The starting design was a nanobody modelled against a T9SS type A sorting domain-containing protein from Barnesiella intestinihominis. It sat with CDR2 and CDR3 against a patch of strands and adjoining loops. The structures here were computed, and every effect on binding is likewise a prediction rather than a measurement.

Target sequence: MRIYPTTVSGELFVCGAESPIYICNLAGHIVSIIDTTEEITVVDMSRLVAGVYLVRTGDKVVRLVKL

Starting nanobody: QVQLVESGGGLVQAGDSLRLSCAASGRTFKYYSDGWFRQALGKEREFVAVILGGSGGTYYTDSVKGRFTISRDNAKNTVYLQMNSLKPEDTAVYYCARMEYLSGYITIDADYYDYWGQGTQVTVSS

A model of the two together, with the target as the first chain:
Amino acid sequence: MRIYPTTVSGELFVCGAESPIYICNLAGHIVSIIDTTEEITVVDMSRLVAGVYLVRTGDKVVRLVKL
Amino acid sequence: QVQLVESGGGLVQAGDSLRLSCAASGRTFKYYSDGWFRQALGKEREFVAVILGGSGGTYYTDSVKGRFTISRDNAKNTVYLQMNSLKPEDTAVYYCARMEYLSGYITIDADYYDYWGQGTQVTVSS
Repeated sequence: MRIYPTTVSGELFVCGAESPIYICNLAGHIVSIIDTTEEITVVDMSRLVAGVYLVRTGDKVVRLVKL
Repeated sequence: QVQLVESGGGLVQAGDSLRLSCAASGRTFKYYSDGWFRQALGKEREFVAVILGGSGGTYYTDSVKGRFTISRDNAKNTVYLQMNSLKPEDTAVYYCARMEYLSGYITIDADYYDYWGQGTQVTVSS
């Protein structure tokens, strides 16, 4: 799994993810669940408050910063 | 182009069970996810449960985990919400919703759902 950009304000691109994709805050709360049927998934981050998030898919976790 | 019709609501006692049904009809995209939302009097509509069209995975809001089960019968194009151990706090109008599209949307956010049913009232008395 790869994500870009890792510092994001609008759209996040997630490549090679297993469905579902979880976006979690640092308190461990799931804030988004995204279903994917494509190799590249576009995630709308614009409604999330600024902060650090974890993108989780399968057993993989990637940190990102929302501006 | 998609119509959703909820049924199965009613008046029950605390501790009882109900099964809600959502029959879908009309033209749909190849990929979709189905959800249940509820709105209590004087409150905003809140997410209850979702079943993802791609993975078939399920997710529930914390207050219903272990009590509610979402499922889908693809042959009947019908989504169910089995509600066990009902509490007065579960009293609300329950809406089913469908999100048709490709991946990349937030599935617990009501604003991303394209089609909505008219709602079915669930009332739980103590």

Residues are numbered sequentially along each chain, not by an antibody scheme. In CDR1, Tyr31 touched target Thr37. In CDR2, Leu52, Gly53 and Gly54 gathered around target Asp35, while Tyr59 lay on target Ile33. CDR3 ran past target Ser32 and Ile33, and its Asp109 and Asp111 formed salt bridges with target Arg47. Each design was compared with the parent sequence, meaning the best one up to that point.

The first design, I106V+I108L, changed two CDR3 isoleucines that rested on target Ser32 and Ile33, respectively. It underperformed in silico. No reliable pose emerged, so neither substitution could be singled out.

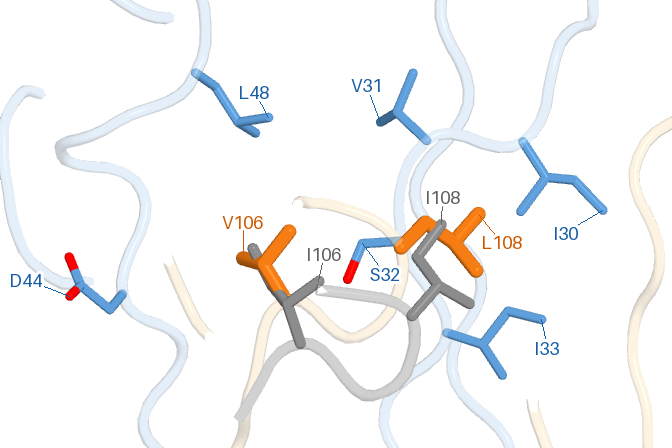
I106V+I108L near target Ile30 to Ile33, Asp44 and Leu48, with old side chains gray, new ones orange and target residues blue. Here and below, any dashes link polar atoms that lie close in one sampled model; the text goes by what most predictions agree on, which may be fewer bonds.

I108V took one carbon from the side chain lying on target Ile33. This was predicted to destabilize the complex. The binder could not be placed with confidence, perhaps because valine covered too little of that hydrophobic surface.

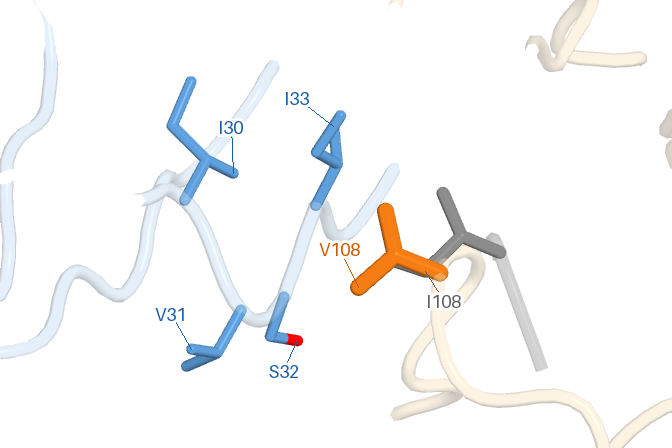
I108V beside target Ile30, Val31, Ser32 and Ile33.

Tyr112 made a hydrogen bond to target Asp44 before the substitution Y112D. The design was inferior by the score. Its pose was uncertain, although bringing one carboxylate toward another would be expected to cause repulsion.

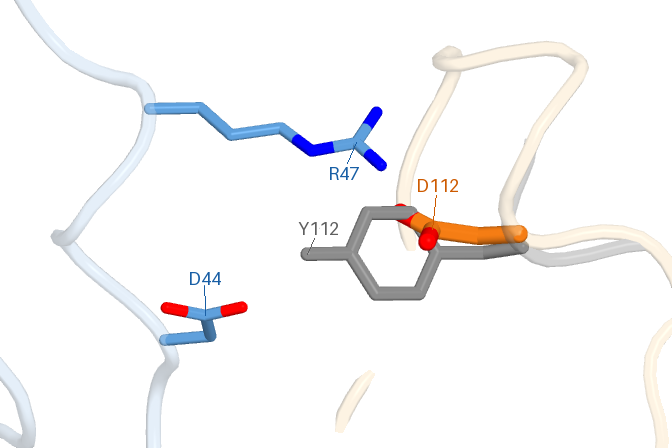
Y112D laid onto the parent's pose, with target Asp44 and Arg47.

I108L+Y113W altered the contact with target Ile33 and also Tyr113, which had no lasting contact with the target. The pair outperformed the parent sequence in silico and replaced it. In a shifted pose, Leu108 lay against target Ile30 and Val31 and formed a backbone-to-backbone hydrogen bond with Val31. Binder Ser55 gained a hydrogen bond to target Asp35, while Tyr31 left target Thr37. Leucine may have suited the strand better, but Trp113, despite making no steady contact, could have contributed indirectly.

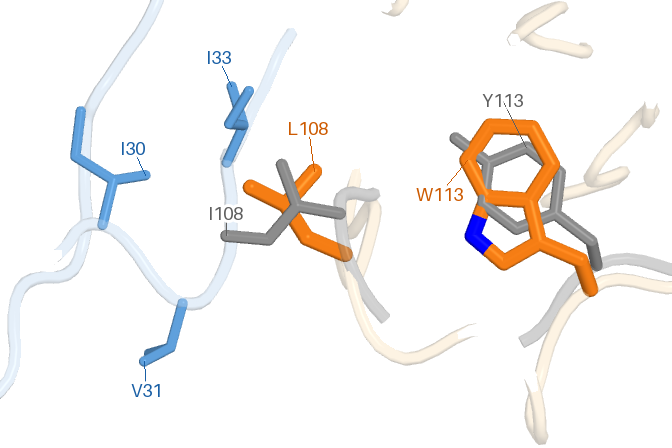
I108L+Y113W, with the old binder laid onto the new pose near target Ile30, Val31 and Ile33.

In this parent, Thr107 only grazed target Val31 and Ser32. T107L was predicted to destabilize the complex greatly. No dependable pose remained to show why.

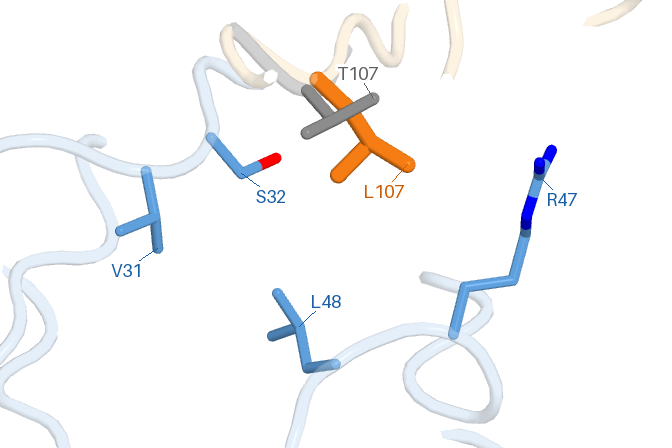
T107L with target Val31, Ser32, Arg47 and Leu48.

Y59I removed the CDR2 ring that covered target Ile30 and Ile33. The design fell far below the parent by the score and had no trustworthy pose. A compact, branched side chain probably could not replace the broad face of tyrosine.

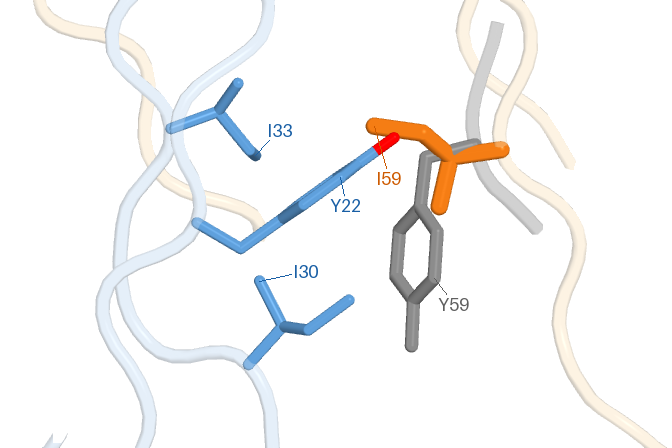
Y59I near target Tyr22, Ile30 and Ile33.

I106S changed a residue whose backbone was hydrogen-bonded to that of target Ile33. It underperformed in silico. Ser106 touched target Ser32 and bonded to the Ile33 backbone, but the pose moved: binder Thr107 regained its original bonds to Ile33, and Ser55 lost its bonds to target Asp35. Isoleucine, which favors extended backbones, may have held the loop in better register.

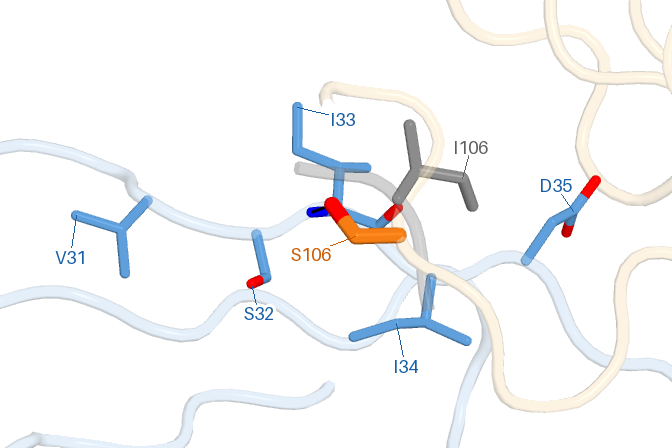
I106S along the target stretch from Val31 to Asp35.

L52F+Y105Q involved both loops. Leu52 had touched target Pro20, Ile33 and Asp35, while Tyr105 had bonded to target Ser32 and leaned on Val43, Met45 and Arg47. The combination was predicted to stabilize the complex and became the parent sequence. The pose shifted, with Phe52 on target Ile33 and Asp35. Gln105 kept the Ser32 bond, lay against target Ile34 and Asp44, and bonded to the Asp44 backbone. A flexible amide plausibly suited this spot between strands, though the two substitutions were not separated.

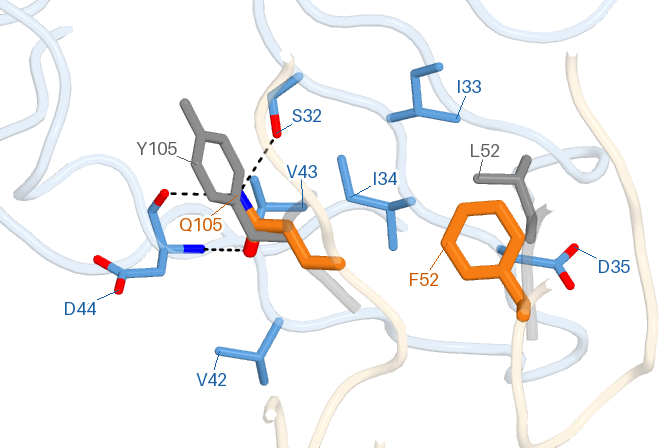
L52F+Y105Q with target Ser32 to Asp35 and Val42 to Asp44.

Q105E turned that amide, with its bonds to target Ser32 and the Asp44 backbone, into a carboxylate. The result was far inferior by the score, and no credible pose was found. Glutamate has nearly the same shape, so the likely causes were the missing hydrogen-bond donor and a negative charge beside Asp44.

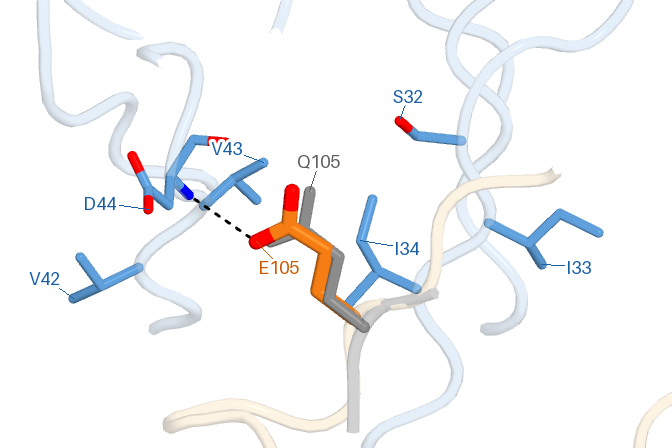
Q105E among target Ser32 to Ile34 and Val42 to Asp44.

Y59I+L108I replaced Tyr59, now on target Tyr22 and Ile33, and Leu108, which covered target Ile30 and Ile33 and paired with the Val31 backbone. This design underperformed badly in silico. Ile59 retained only Ile33, while Ile108 lost the backbone bond and scarcely reached the two target isoleucines. Both sites seemed to loosen, but Y59I had already been costly alone, so the share due to L108I was unclear.

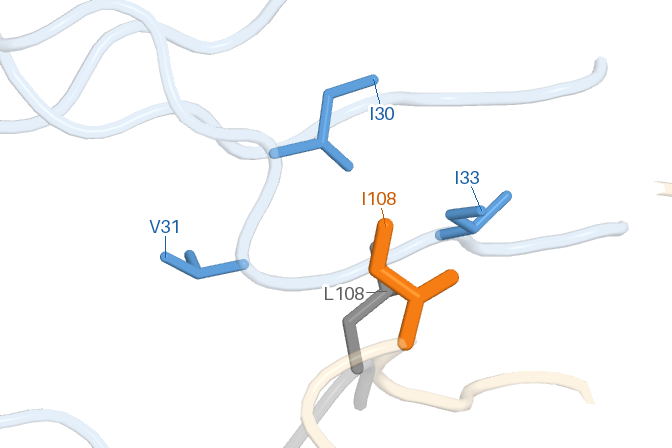
L108I with target Ile30, Val31 and Ile33.

L108M changed only the leucine on target Ile30 and Ile33. The design was about level with the parent by the score and was not carried forward. Met108 kept those contacts and the bond to the Val31 backbone, although binder Tyr101 lost touch with target Arg47. Like leucine, methionine is hydrophobic and unbranched at the beta carbon, which may explain the tolerance.

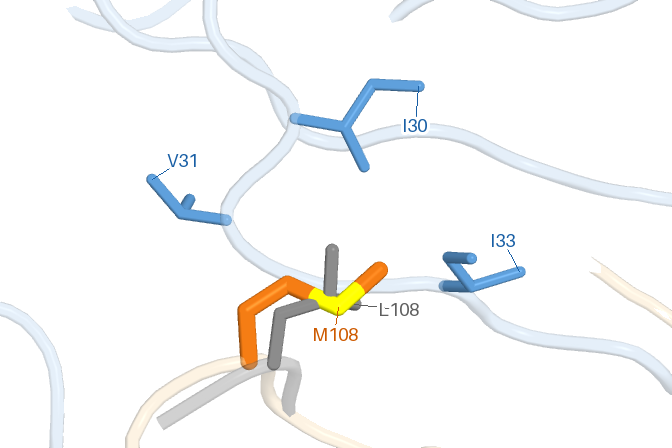
L108M against target Ile30, Val31 and Ile33.

T107L was then made in the parent carrying Phe52 and Gln105, where Thr107 still just brushed target Val31 and Ser32. Here it outperformed in silico and was kept. Leu107 lay against target Arg47, whose long aliphatic stem can accept hydrophobic contact, and binder Leu108 added contacts with target Val31 and Ser32. Tyr105 had previously leaned on Arg47, so its replacement may have made room. The same substitution thus had opposite predicted effects in two backgrounds.

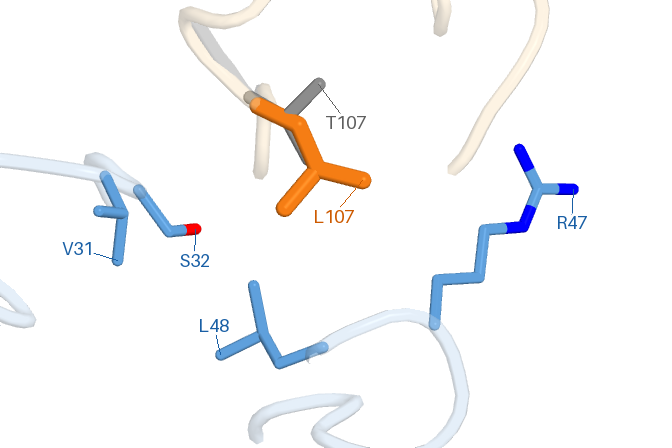
T107L in the Phe52 and Gln105 background, with target Val31, Ser32, Arg47 and Leu48.

L108F+Y112F altered Leu108, which spanned target Ile30 to Ile33, and Tyr112, which rested on target Arg47 and bonded to its backbone. A large destabilization of the complex was predicted. Phe108 kept most of the packing but lost the Val31 backbone bond, and Phe112 stayed on Arg47 without a hydroxyl to bond with. Either loss could have mattered, and a new bond from binder Ser103 to the target Val42 backbone evidently did not compensate.

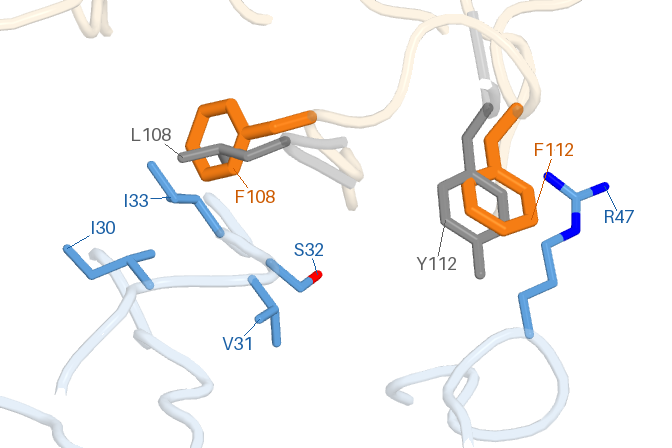
L108F+Y112F with target Ile30 to Ile33 and Arg47.

L102R replaced a leucine that sat against target Asp44. The design was superior by the score and became the parent sequence. Arg102 also lay on Asp44, and the binder's framework residue Phe47 gained contact with target Ile33. A positive charge probably suited the acidic neighbor, although no salt bridge appeared.

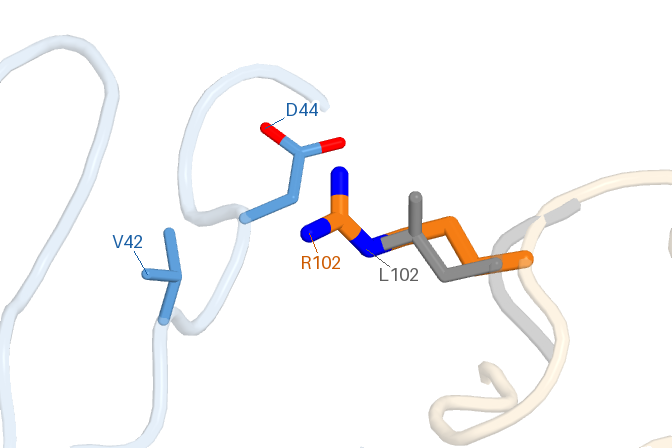
L102R near target Val42 and Asp44.

F52M exchanged the ring on target Ile33 and Asp35 for a flexible chain. It underperformed by a wide margin in silico. Met52 hardly reached either residue, binder Phe47 left Ile33, and Tyr59 lost its bond to target Ser19. The ring appeared to support a whole cluster of contacts.

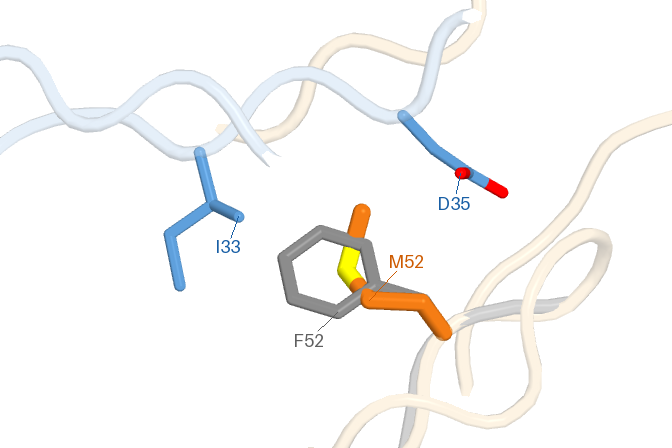
F52M, with the old binder laid onto the new pose beside target Ile33 and Asp35.

G57R+G104S changed two glycines near target Asp35. Gly57 made only a glancing contact with it, and Gly104 shared a backbone hydrogen bond with it. The predicted stability of the complex was essentially unchanged, so the parent stayed. Arg57 formed a salt bridge with Asp35, and Ser104 preserved the backbone bond. The cost of desolvating the charges or replacing glycine may have offset the new ion pair.

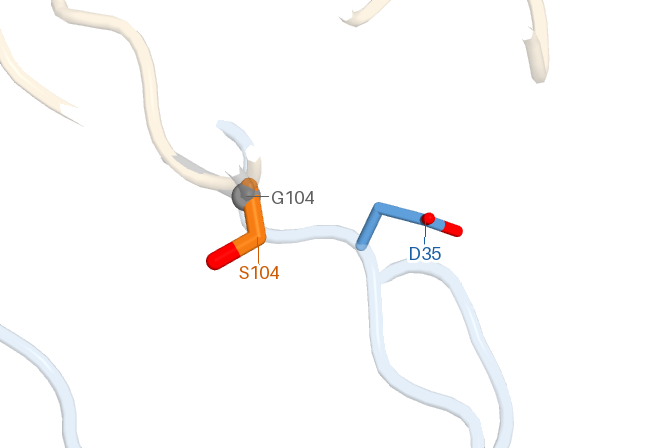
G104S beside target Asp35.

Y59A+I106W replaced Tyr59, which bonded to target Ser19 and Asp35 and covered Pro20 and Ile33, along with Ile106, whose backbone bonded to target Ser32 and Ile33. The pair was greatly inferior by the score. In the shifted pose, Ala59 kept some packing but no hydrogen bonds, and Trp106 left the strand for target Asp44 and Arg47. Binder Lys65 also came near the like charge of target Arg56. Two anchors seemed to be lost together, so neither substitution could take all the blame.

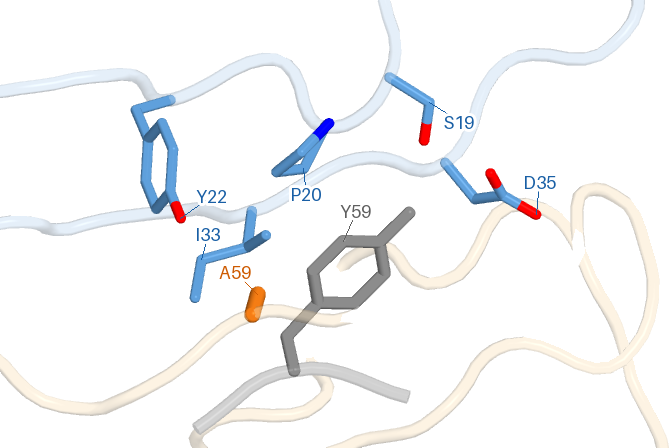
Y59A with target Ser19, Pro20, Tyr22, Ile33 and Asp35.

L107W enlarged the side chain resting on target Arg47. This was predicted to destabilize the complex strongly. Trp107 reached target Ser32, Asp44, Arg47 and Leu48, but binder Tyr59 lost both hydrogen bonds and Phe47 parted from target Ile33. The bulky ring probably gained local contact at the expense of the fit elsewhere.

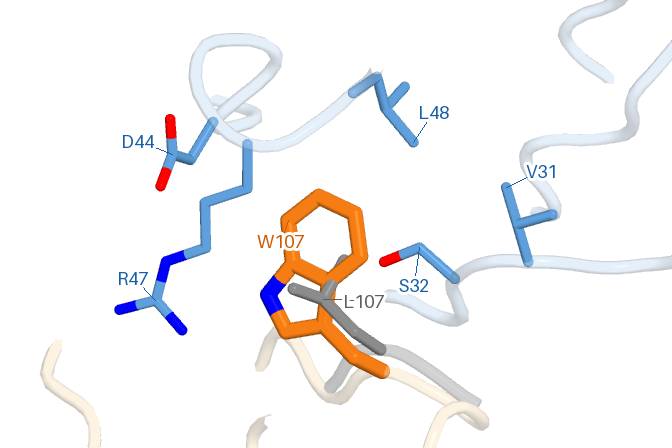
L107W among target Val31, Ser32, Asp44, Arg47 and Leu48.

Y59K put a long, charged chain in place of the tyrosine bonded to target Ser19 and Asp35. It was inferior by the score. Lys59 still touched target Pro20 and Ile33 but made neither hydrogen bond, nor a salt bridge with Asp35. As with isoleucine and alanine, it apparently could not supply both a flat face and a well-placed polar tip.

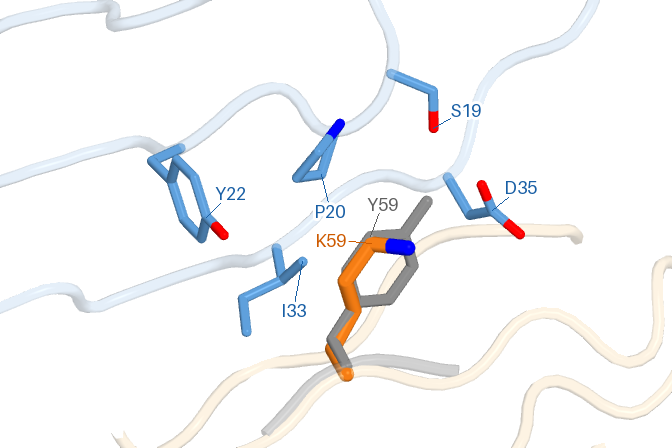
Y59K near target Ser19, Pro20, Tyr22, Ile33 and Asp35.

The best design overall was the parent established by L102R, which carried L52F+L102R+Y105Q+T107L+I108L+Y113W. It far outperformed the starting design in silico, and its interface was predicted with confidence.

Final nanobody: QVQLVESGGGLVQAGDSLRLSCAASGRTFKYYSDGWFRQALGKEREFVAVIFGGSGGTYYTDSVKGRFTISRDNAKNTVYLQMNSLKPEDTAVYYCARMEYRSGQILLDADYWDYWGQGTQVTVSS

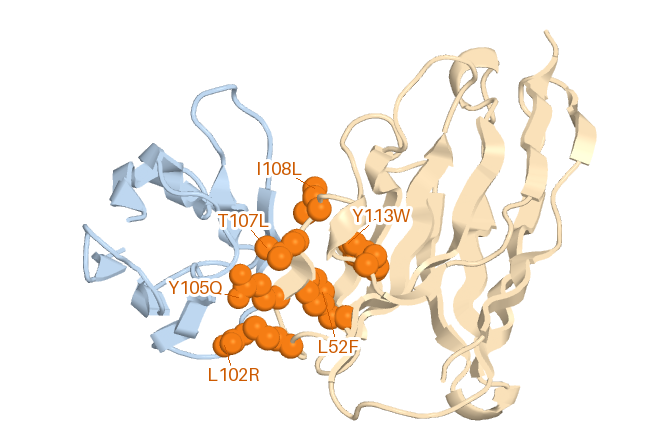
The whole final complex, with the target pale blue, the binder pale orange and side chains that differ from the start as orange spheres.

For this target, the predictions favored a CDR3 that paired its backbone with the stretch from target Val31 to Asp35, through binder Gly104, Ile106 and Leu108. Target Ile33 was the hydrophobic center, covered by binder Phe47, Phe52, Tyr59, Ile106 and Leu108. The preferred binder side chains were an aromatic ring at 52, tyrosine at 59 for both packing and hydrogen bonds, isoleucine at 106, and leucine or methionine at 108.

Around target Asp44, the predictions favored neutral donors and positive charge, supplied by binder Tyr101, Gln105 and Arg102. Target Arg47 was best met by binder Tyr112 and, once Phe52 and Gln105 were present, by leucine at 107. The choices to avoid were acidic side chains near target Asp44, loss of the ring at binder 52 or 59, small residues at 106 or 108, and tryptophan at 107. Added contacts offered no predicted benefit when they came at the cost of these anchors.